The target is a bacterial VOC domain-containing protein.

Target sequence: MSELEHVNVTVPDPKATAGMLIDLFGWHIRWEGPSMEGQGYTVHVGSEKSYVALYTGPGPQTVPKKDASYVTRGGLNHLGVVVDDLDAVETKVKSLGFEPTSHADYEPGRRFYFTDADGVEIEVISYDKV

Starting nanobody, numbered sequentially along the chain: QVQLVESGGGLVQPGGSLRLSCAASGSIDLIIGMGWYRQAPGEQRESVASMRPYAGPKYADSVKGRFTISRDNAKNTVALQMNSLKPEDTAVYYCHARLYIGRKPEDYWGQGTQVTVSS

Computed backbone of the complex, before any changes:
């Protein structure tokens, strides 16, 4: 059996982004350190089953145009995170100064999106009852 | 093991300025946020200003435009510049930090520093 274990995302400050993900989702740091090639720094943050590898990249970063991934082949558009209490997470997201958008209520649940300070789009999902 | 050390309180006249400082020390894996709370006699403790590495600073409406929170990245230190002080700002000011240690974020508090604004 195969499972998606992680994705790798370039961010300017892996420890700062890890702090946000811990604050919002109750995740933990699974590992951190310099890359094997000695270029850049990585933090693995997630749950027991899966994680995000937050990476500086091997050199200088660039900032893409907003929404460029949606029209770029091979682009990664957002991370999806399932949570138990969607409203509680939304309150926390607002308190951090981010704007929840694209609220939907459909089978099998509810969700919203937000974009963090680094331009990483996150979909937050709850599969609660009706 | 983790300590928050505040400094910079005191007595000042209305319209004056003070600068509070707080340093976090000990074995800290990650600072999630640092900030300041205050409590006047007979009142509940209230948030004054906070700063997180992944978000901009936040201020209570009552201090917006007069107080500025800042961080010294190298020293795990947060400061609160308090200008145009009013008698209503008289309170004990507490440093607050949310720190990730082990696999768990926890809230830590300083012992408090008195700020008195009086003629």
């Amino acid at each position: 059996m195969s499972e998606l274990e992680h994705v790798n995302v370039t961010v300017p400050d892996p420890k700062a982004t890890a702090g946000m993900l811990i604050d919002l989702f109750g995740w933990h740091i699974r590992w951190e350190g310099p890359s094997m090639e000695g270029q850049g720094y990585t933090v693995h943050v997630g749950s027991e089953k899966s994680y995000v590898a937050l990476y500086t990249g091997p050199g200088p970063q660039t900032v893409p145009k907003k929404d460029a991934s949606y029209v770029t082949r091979g682009g990664l558009n957002h991370l999806g995170v399932v949570v138990d209490d969607l409203d509680a997470v939304e309150t926390k997201v607002k308190s951090l100064g981010f704007e929840p958008t694209s609220h939907a209520d459909y089978e099998p649940g509810r969700r919203f999106y937000f974009t963090d300070a680094d331009g990483v789009e996150i979909e937050v999902i709850s599969y609660d009852k009706v | 093991q983790v300590q928050l050390v505040e400094s910079g309180g005191g007595l000042v006249q209305p319209g004056g300025s003070l600068r509070l400082s707080c340093a976090a020390s000990g074995s800290i894996d990650l600072i999630i946020g640092m900030g300041w709370y205050r409590q006047a006699p007979g009142e509940q403790r209230e948030s004054v200003a906070s700063m997180r590495p992944y978000a901009g600073p936040k201020y209570a409406d009552s201090v917006k435009g007069r107080f500025t929170i800042s961080r010294d990245n190298a020293k795990n230190t947060v400061a609160l510049q308090m200008n145009s002080l009013k008698p209503e700002d008289t309170a004990v000011y507490y440093c607050h930090a949310r720190l990730y240690i082990g696999r768990k974020p926890e809230d830590y508090w300083g012992q408090g520093t008195q700020v008195t604004v009086s003629s």

All structures and effects on binding described here come from a prediction model, and none has been measured in a laboratory.

What does the substitution Y100I do in the binder's CDR3 loop? It is predicted to be very harmful. In the starting design, Tyr100 lies against Ile22, His28 and Ile29 of the target, where a helix meets a strand, and hydrogen-bonds to the Ile29 backbone. With isoleucine, the model finds no reliable binding arrangement, perhaps because this shorter side chain offers neither a broad ring nor a hydroxyl. The starting design remains the template, the sequence on which the next variant is built.

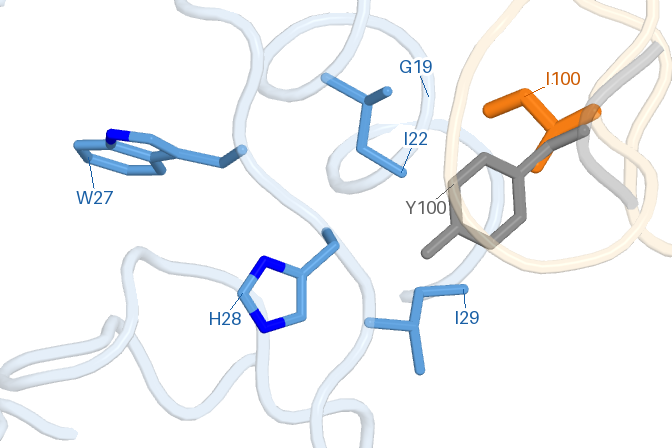
Y100I is shown near target Ile22, His28 and Ile29, with the old side chain gray, the new one orange and target residues blue. The close-ups each come from a single predicted structure, whose polar contacts are dashed; only those that persist from model to model count as bonds in the text.

How does R52Y, in CDR2, fare? This variant is predicted to bind better and becomes the template. Arg52 forms a salt bridge with target Asp23 and rests against target Leu96, whereas Tyr52 only grazes Asp23. The binder's Pro53 also loses its packing against target Ala16. Since interactions are lost here, the contacts do not explain the improvement.

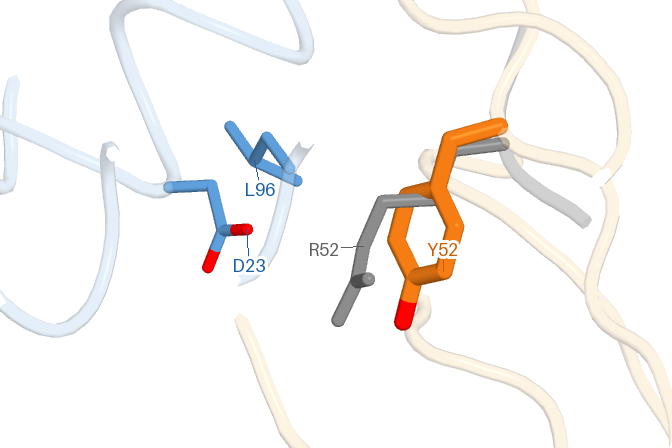
R52Y is shown beside target Asp23 and Leu96.

What happens when Y52F, A55S and Y100L are made together? By the model, binding becomes much less likely. The variant removes the hydroxyl at binder position 52, puts a polar serine where Ala55 meets target Leu96, and replaces the tyrosine that bonds to the target's Ile29 backbone. No convincing complex emerges. Losing Tyr100 is a plausible cause, given Y100I, but the three effects cannot be separated, and the template is kept.

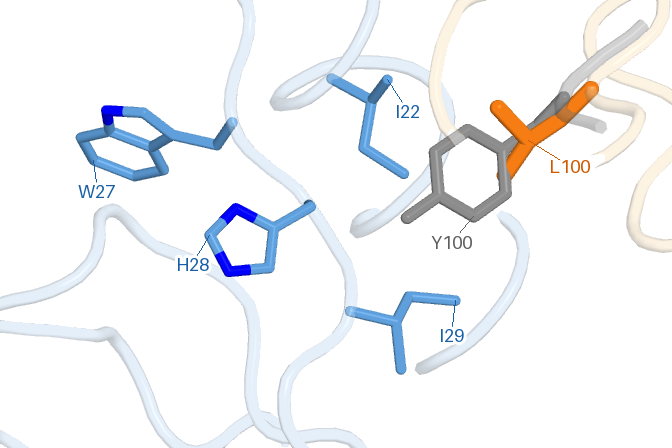
Y100L is shown with target Ile22, Trp27, His28 and Ile29.

What is the effect of L30A in CDR1? It is predicted to be strongly deleterious. The binder's Leu30 leans on Lys15 in a target helix, and the alanine variant cannot be placed with confidence. Lysine has a long hydrocarbon stem beneath its charge, which leucine can cover and a lone methyl group probably cannot reach. Leu30 stays.

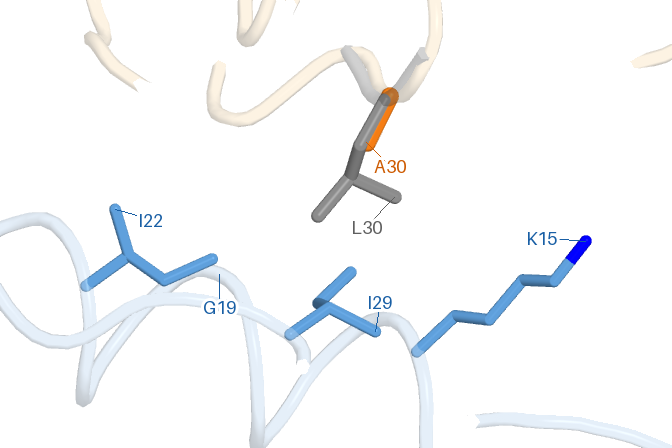
L30A is laid onto the template's pose near target Lys15, Gly19, Ile22 and Ile29.

How does the template respond to K58F in CDR2? The variant is predicted to bind far worse and is set aside. Lys58 donates a hydrogen bond to the backbone of target Ser95, near the end of a helix. Phenylalanine has no side-chain donor, and the model no longer settles on a binding position. In this template, the ring apparently fails to make up for what lysine supplies.

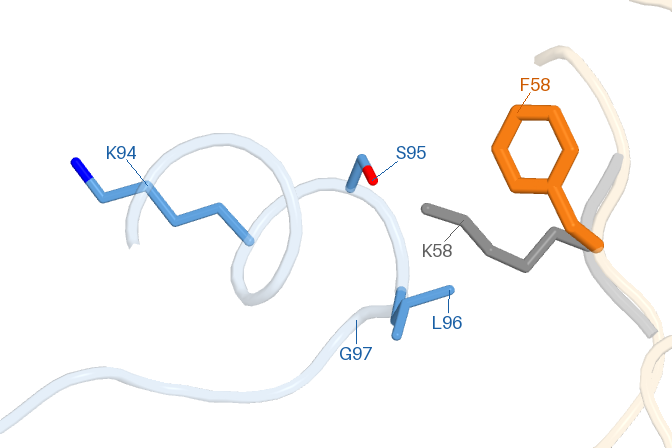
K58F is overlaid on the template's pose beside target Lys94, Ser95, Leu96 and Gly97.

What follows from R103S in CDR3? The model rates it as very harmful. Arg103 lies against target His28, hydrogen-bonds to it and forms a salt bridge with target Glu48. The serine variant has no dependable docking. Serine is uncharged and probably too short to link the strand residue with the acidic loop residue, so the template retains arginine.

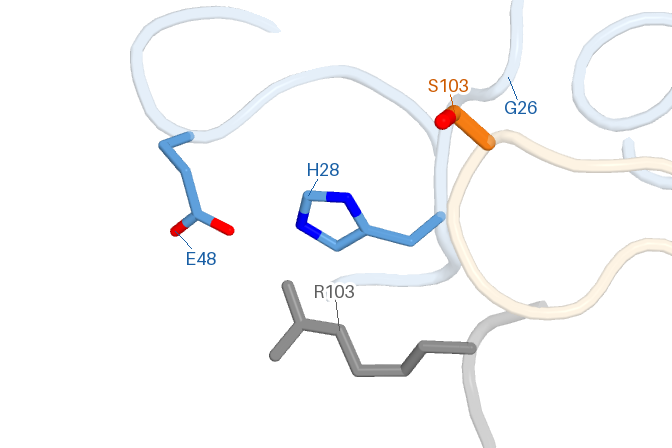
R103S is laid onto the template's pose with target Gly26, His28 and Glu48.

What does Y54L change in CDR2? It is predicted to be roughly neutral. Tyr54 sits among target Ala16, Gly19, Met20 and Leu96 and hydrogen-bonds to Asp23. Leu54 instead meets target Thr17, Met20, Phe98 and Asp116, and its backbone bonds to that of Ala117.

Meanwhile, the binder's Tyr52 takes up a hydrogen bond to Asp23 and packs against Met20 and Leu96, while its Ala55 leaves Leu96. The loop seems to compensate, with one tyrosine assuming much of the other's role. With no clear gain, the template keeps Tyr54.

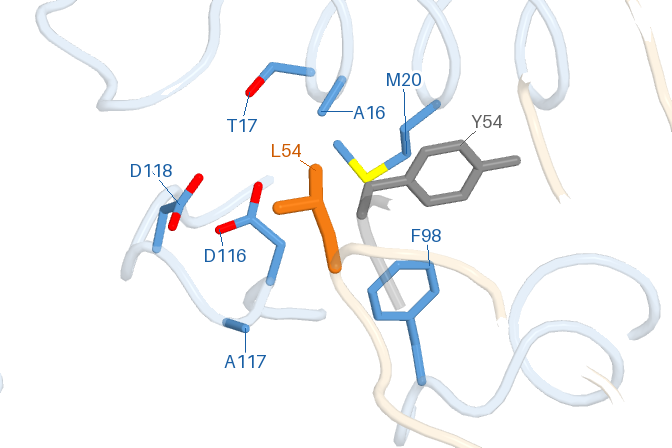
Y54L is shown among target Ala16, Thr17, Met20, Phe98, Asp116 and Ala117.

How does Y100F compare with the template? It is predicted to bind much worse. Phenylalanine preserves the ring that covers target Ile22, His28 and Ile29, yet the variant yields no trustworthy complex. Because only the hydroxyl is removed, the result suggests that the hydrogen bond to the Ile29 backbone is an important anchor. Tyr100 is retained.

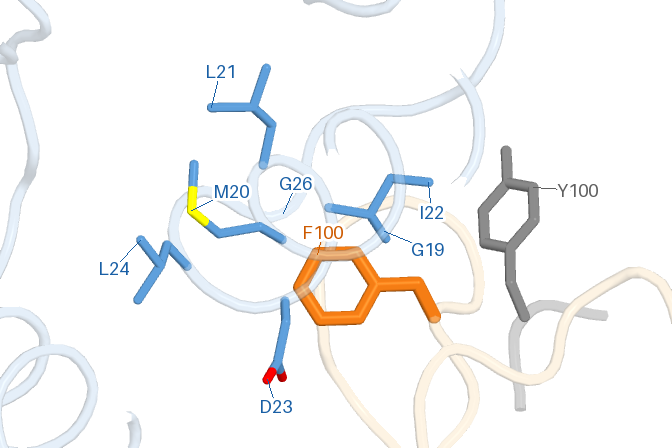
Y100F is superimposed on the template's pose near target Gly19, Ile22, Asp23 and Gly26.

What about R98Q in CDR3? This substitution makes binding far less likely, by the model. Arg98 presses against target Asp23 and pairs with its negative charge. Glutamine can form hydrogen bonds but is shorter and neutral, and the binder's placement becomes uncertain. The salt bridge probably matters, especially as position 52 no longer supplies one. Arg98 stays.

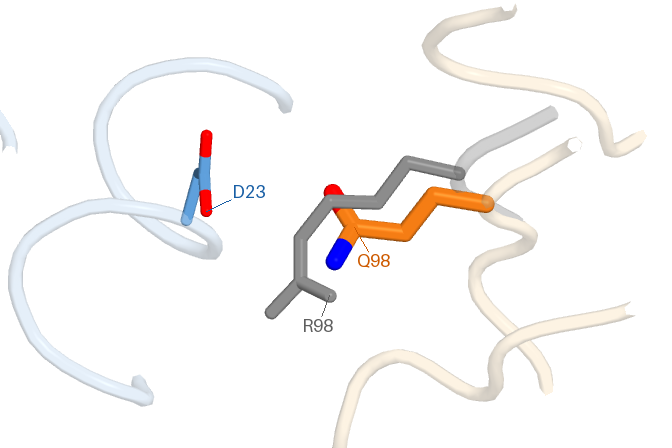
R98Q is shown next to target Asp23.

What comes of combining I32Y, P53K and Y100F? The combination is predicted to be highly deleterious and is dropped. In the template, Ile32 touches target Gly19 and Asp23, Pro53 just brushes target Ala16, and Tyr100 bonds to the target strand. The variant gives no reliable contacts to compare. Y100F alone is already very harmful in the model, so little can be learned about the bulkier residue at 32 or the charge at 53.

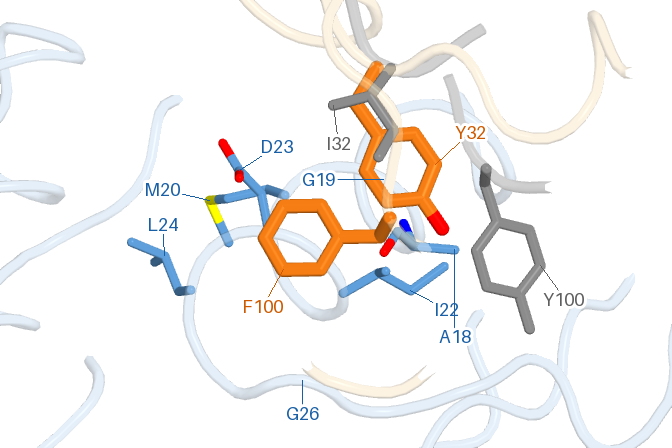
Y100F and I32Y are laid onto the template's pose near target Gly19, Met20, Ile22 and Asp23.

How do L30Y, P53L and Y54K act together? The variant is predicted to bind far worse, leaving the template unchanged. It enlarges the binder residue facing target Lys15, removes a rigid proline near target Ala16, and puts a charge where Tyr54 meets the target's nonpolar Met20 and Leu96. Any of these could disturb the fit, and without a well-defined complex none can be singled out.

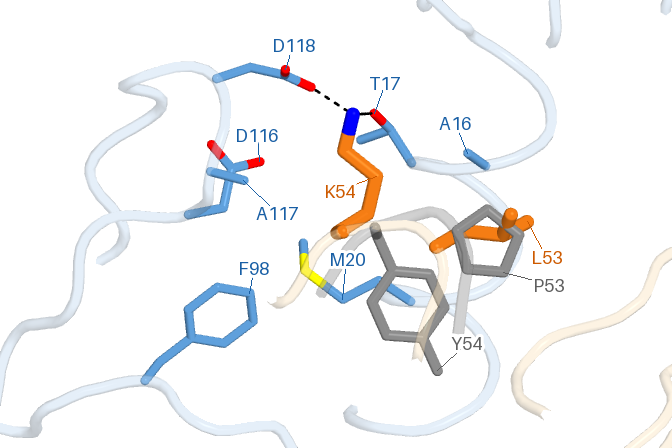
Y54K and P53L are shown with target Ala16, Thr17, Met20, Phe98 and Asp116.

What happens with I32L, P53N and K58F in one variant? Together they are predicted to be beneficial, and all three enter the template. Leu32 keeps the contact with target Gly19 but gives up Asp23. Asn53 settles against target Ala16, which proline only skims. Phe58 exchanges lysine's bond to the target's Ser95 backbone for nonpolar packing against Leu96, and the binder's Tyr54 gains packing against Asp23.

K58F alone is predicted to be very harmful, so its effect appears to depend on the accompanying substitutions. Replacing proline may let CDR2 seat the ring, although no variant isolates that effect.

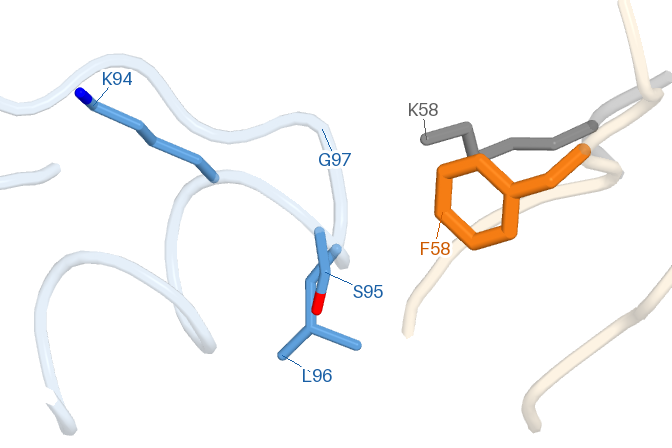
K58F is shown beside target Lys94, Ser95, Leu96 and Gly97.

How does Y100V fare on this template? It is predicted to be harmful and is not adopted. Val100 scarcely reaches target Ile22, and tyrosine's contacts with His28 and Ile29 disappear, including the backbone hydrogen bond. The binder's Tyr52 gains contact with target Leu96, but this apparently does not offset releasing the strand.

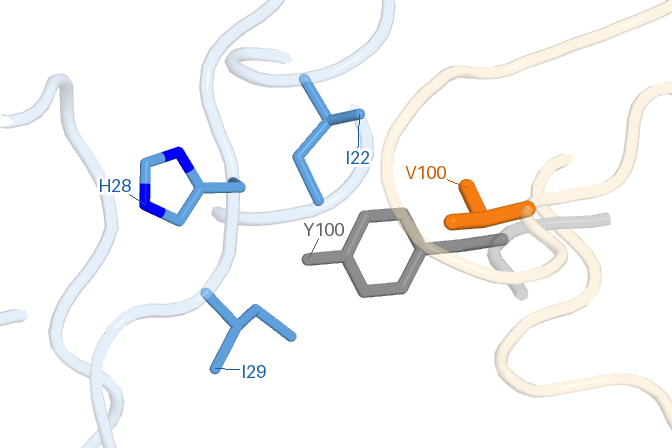
Y100V is shown with target Ile22, His28 and Ile29.

What does Y100N do at the same position? By the model, this variant is less likely to bind. Asn100 touches target Ile22 but reproduces none of tyrosine's interactions with His28 or Ile29, and the binder's Leu30 loses its hold on target Lys15. Asparagine can donate a hydrogen bond, but it seems too short to deliver one to the strand. Tyrosine remains.

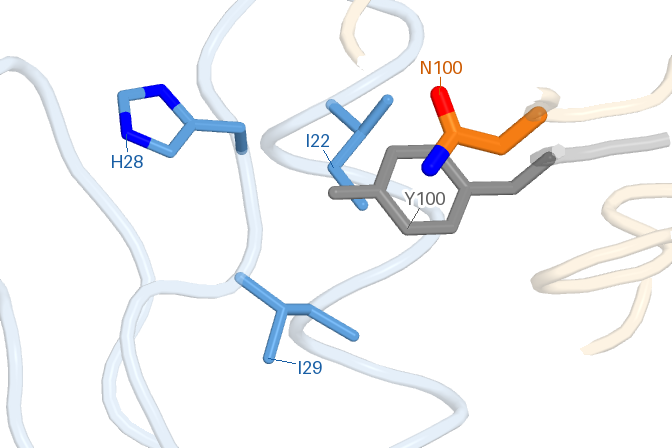
Y100N is shown near target Ile22, His28 and Ile29.

What results from N53G, F58K and I101V together? The set is predicted to be strongly deleterious, so the template stands. Glycine removes the side chain that meets target Ala16 and may loosen CDR2, while lysine replaces the ring resting on target Leu96. The binder's Ile101 has no consistent target contact to lose. The model cannot dock this variant convincingly, and although the CDR2 substitutions are the likelier cause, I101V is not ruled out.

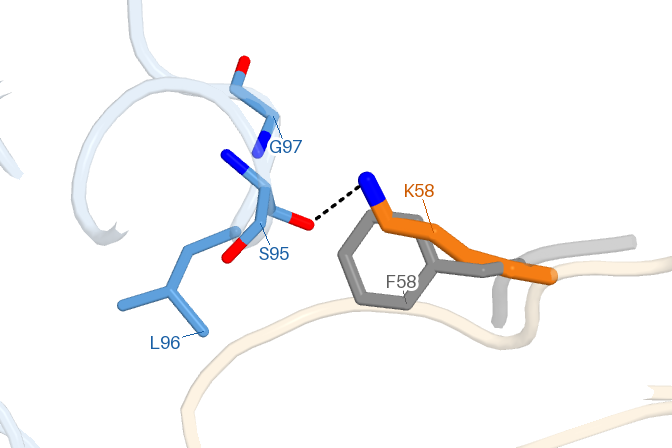
F58K is shown beside target Ser95, Leu96 and Gly97.

What is the effect of G102D in CDR3? It is predicted to be helpful and is carried forward. Neither Gly102 nor Asp102 makes lasting contact with the target, so the contacts offer no explanation. Aspartate might restrict the loop between the binder's Tyr100 and Arg103, but that is conjecture.

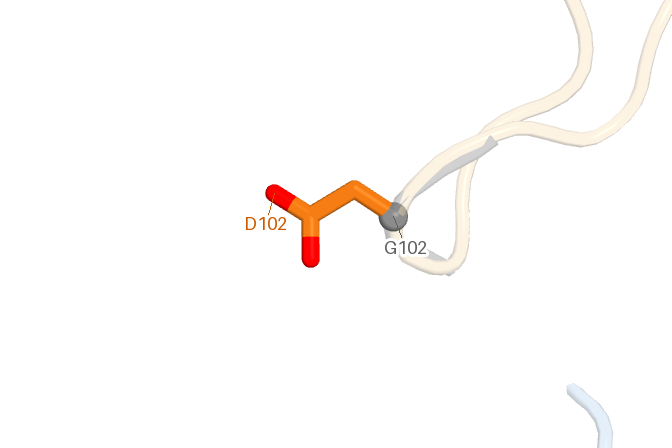
G102D is shown with no target residue close enough to be drawn.

The best design overall carries I32L, R52Y, P53N, K58F and G102D. It is predicted to bind far better than the starting nanobody, with moderate confidence in the modelled interface.

Final sequence: QVQLVESGGGLVQPGGSLRLSCAASGSIDLILGMGWYRQAPGEQRESVASMYNYAGPFYADSVKGRFTISRDNAKNTVALQMNSLKPEDTAVYYCHARLYIDRKPEDYWGQGTQVTVSS

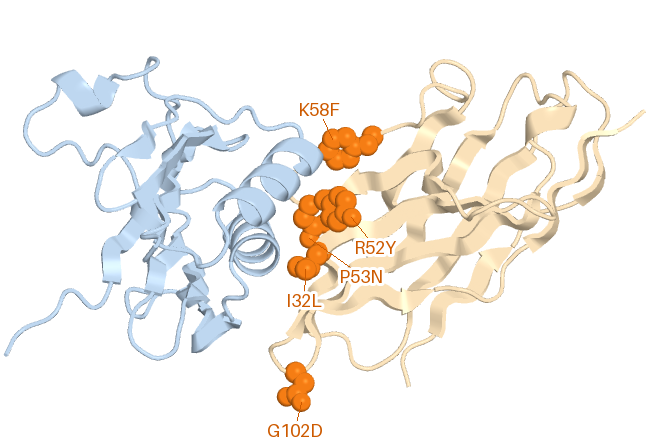
The final complex is shown with the target pale blue, the binder pale orange and the side chains that differ from the start as orange spheres.

Against this target, the predictions favor a binder with long, polar anchors in CDR3. Position 100 calls for tyrosine, whose ring covers target Ile22, His28 and Ile29 and whose hydroxyl can reach the strand backbone. Arginine suits position 98, opposite target Asp23, despite the like charge of target Lys92 nearby. It also suits position 103, opposite target His28 and Glu48.

Around these anchors, the predictions favor mostly nonpolar packing against the target helices: binder Leu30 on Lys15, Leu32 on Gly19, Pro105 on Ile22, and Tyr54, Ala55 and Phe58 around Leu96. Position 54 also accepts leucine in the template where it is tested, while Phe58 is favored only in the company of Leu32 and Asn53. Tyr52 and Asp102 are preferred for reasons the contacts do not reveal. The changes to avoid, by the model, are replacing Tyr100, even with phenylalanine, exchanging either anchoring arginine for a shorter neutral residue, and trimming Leu30 to alanine.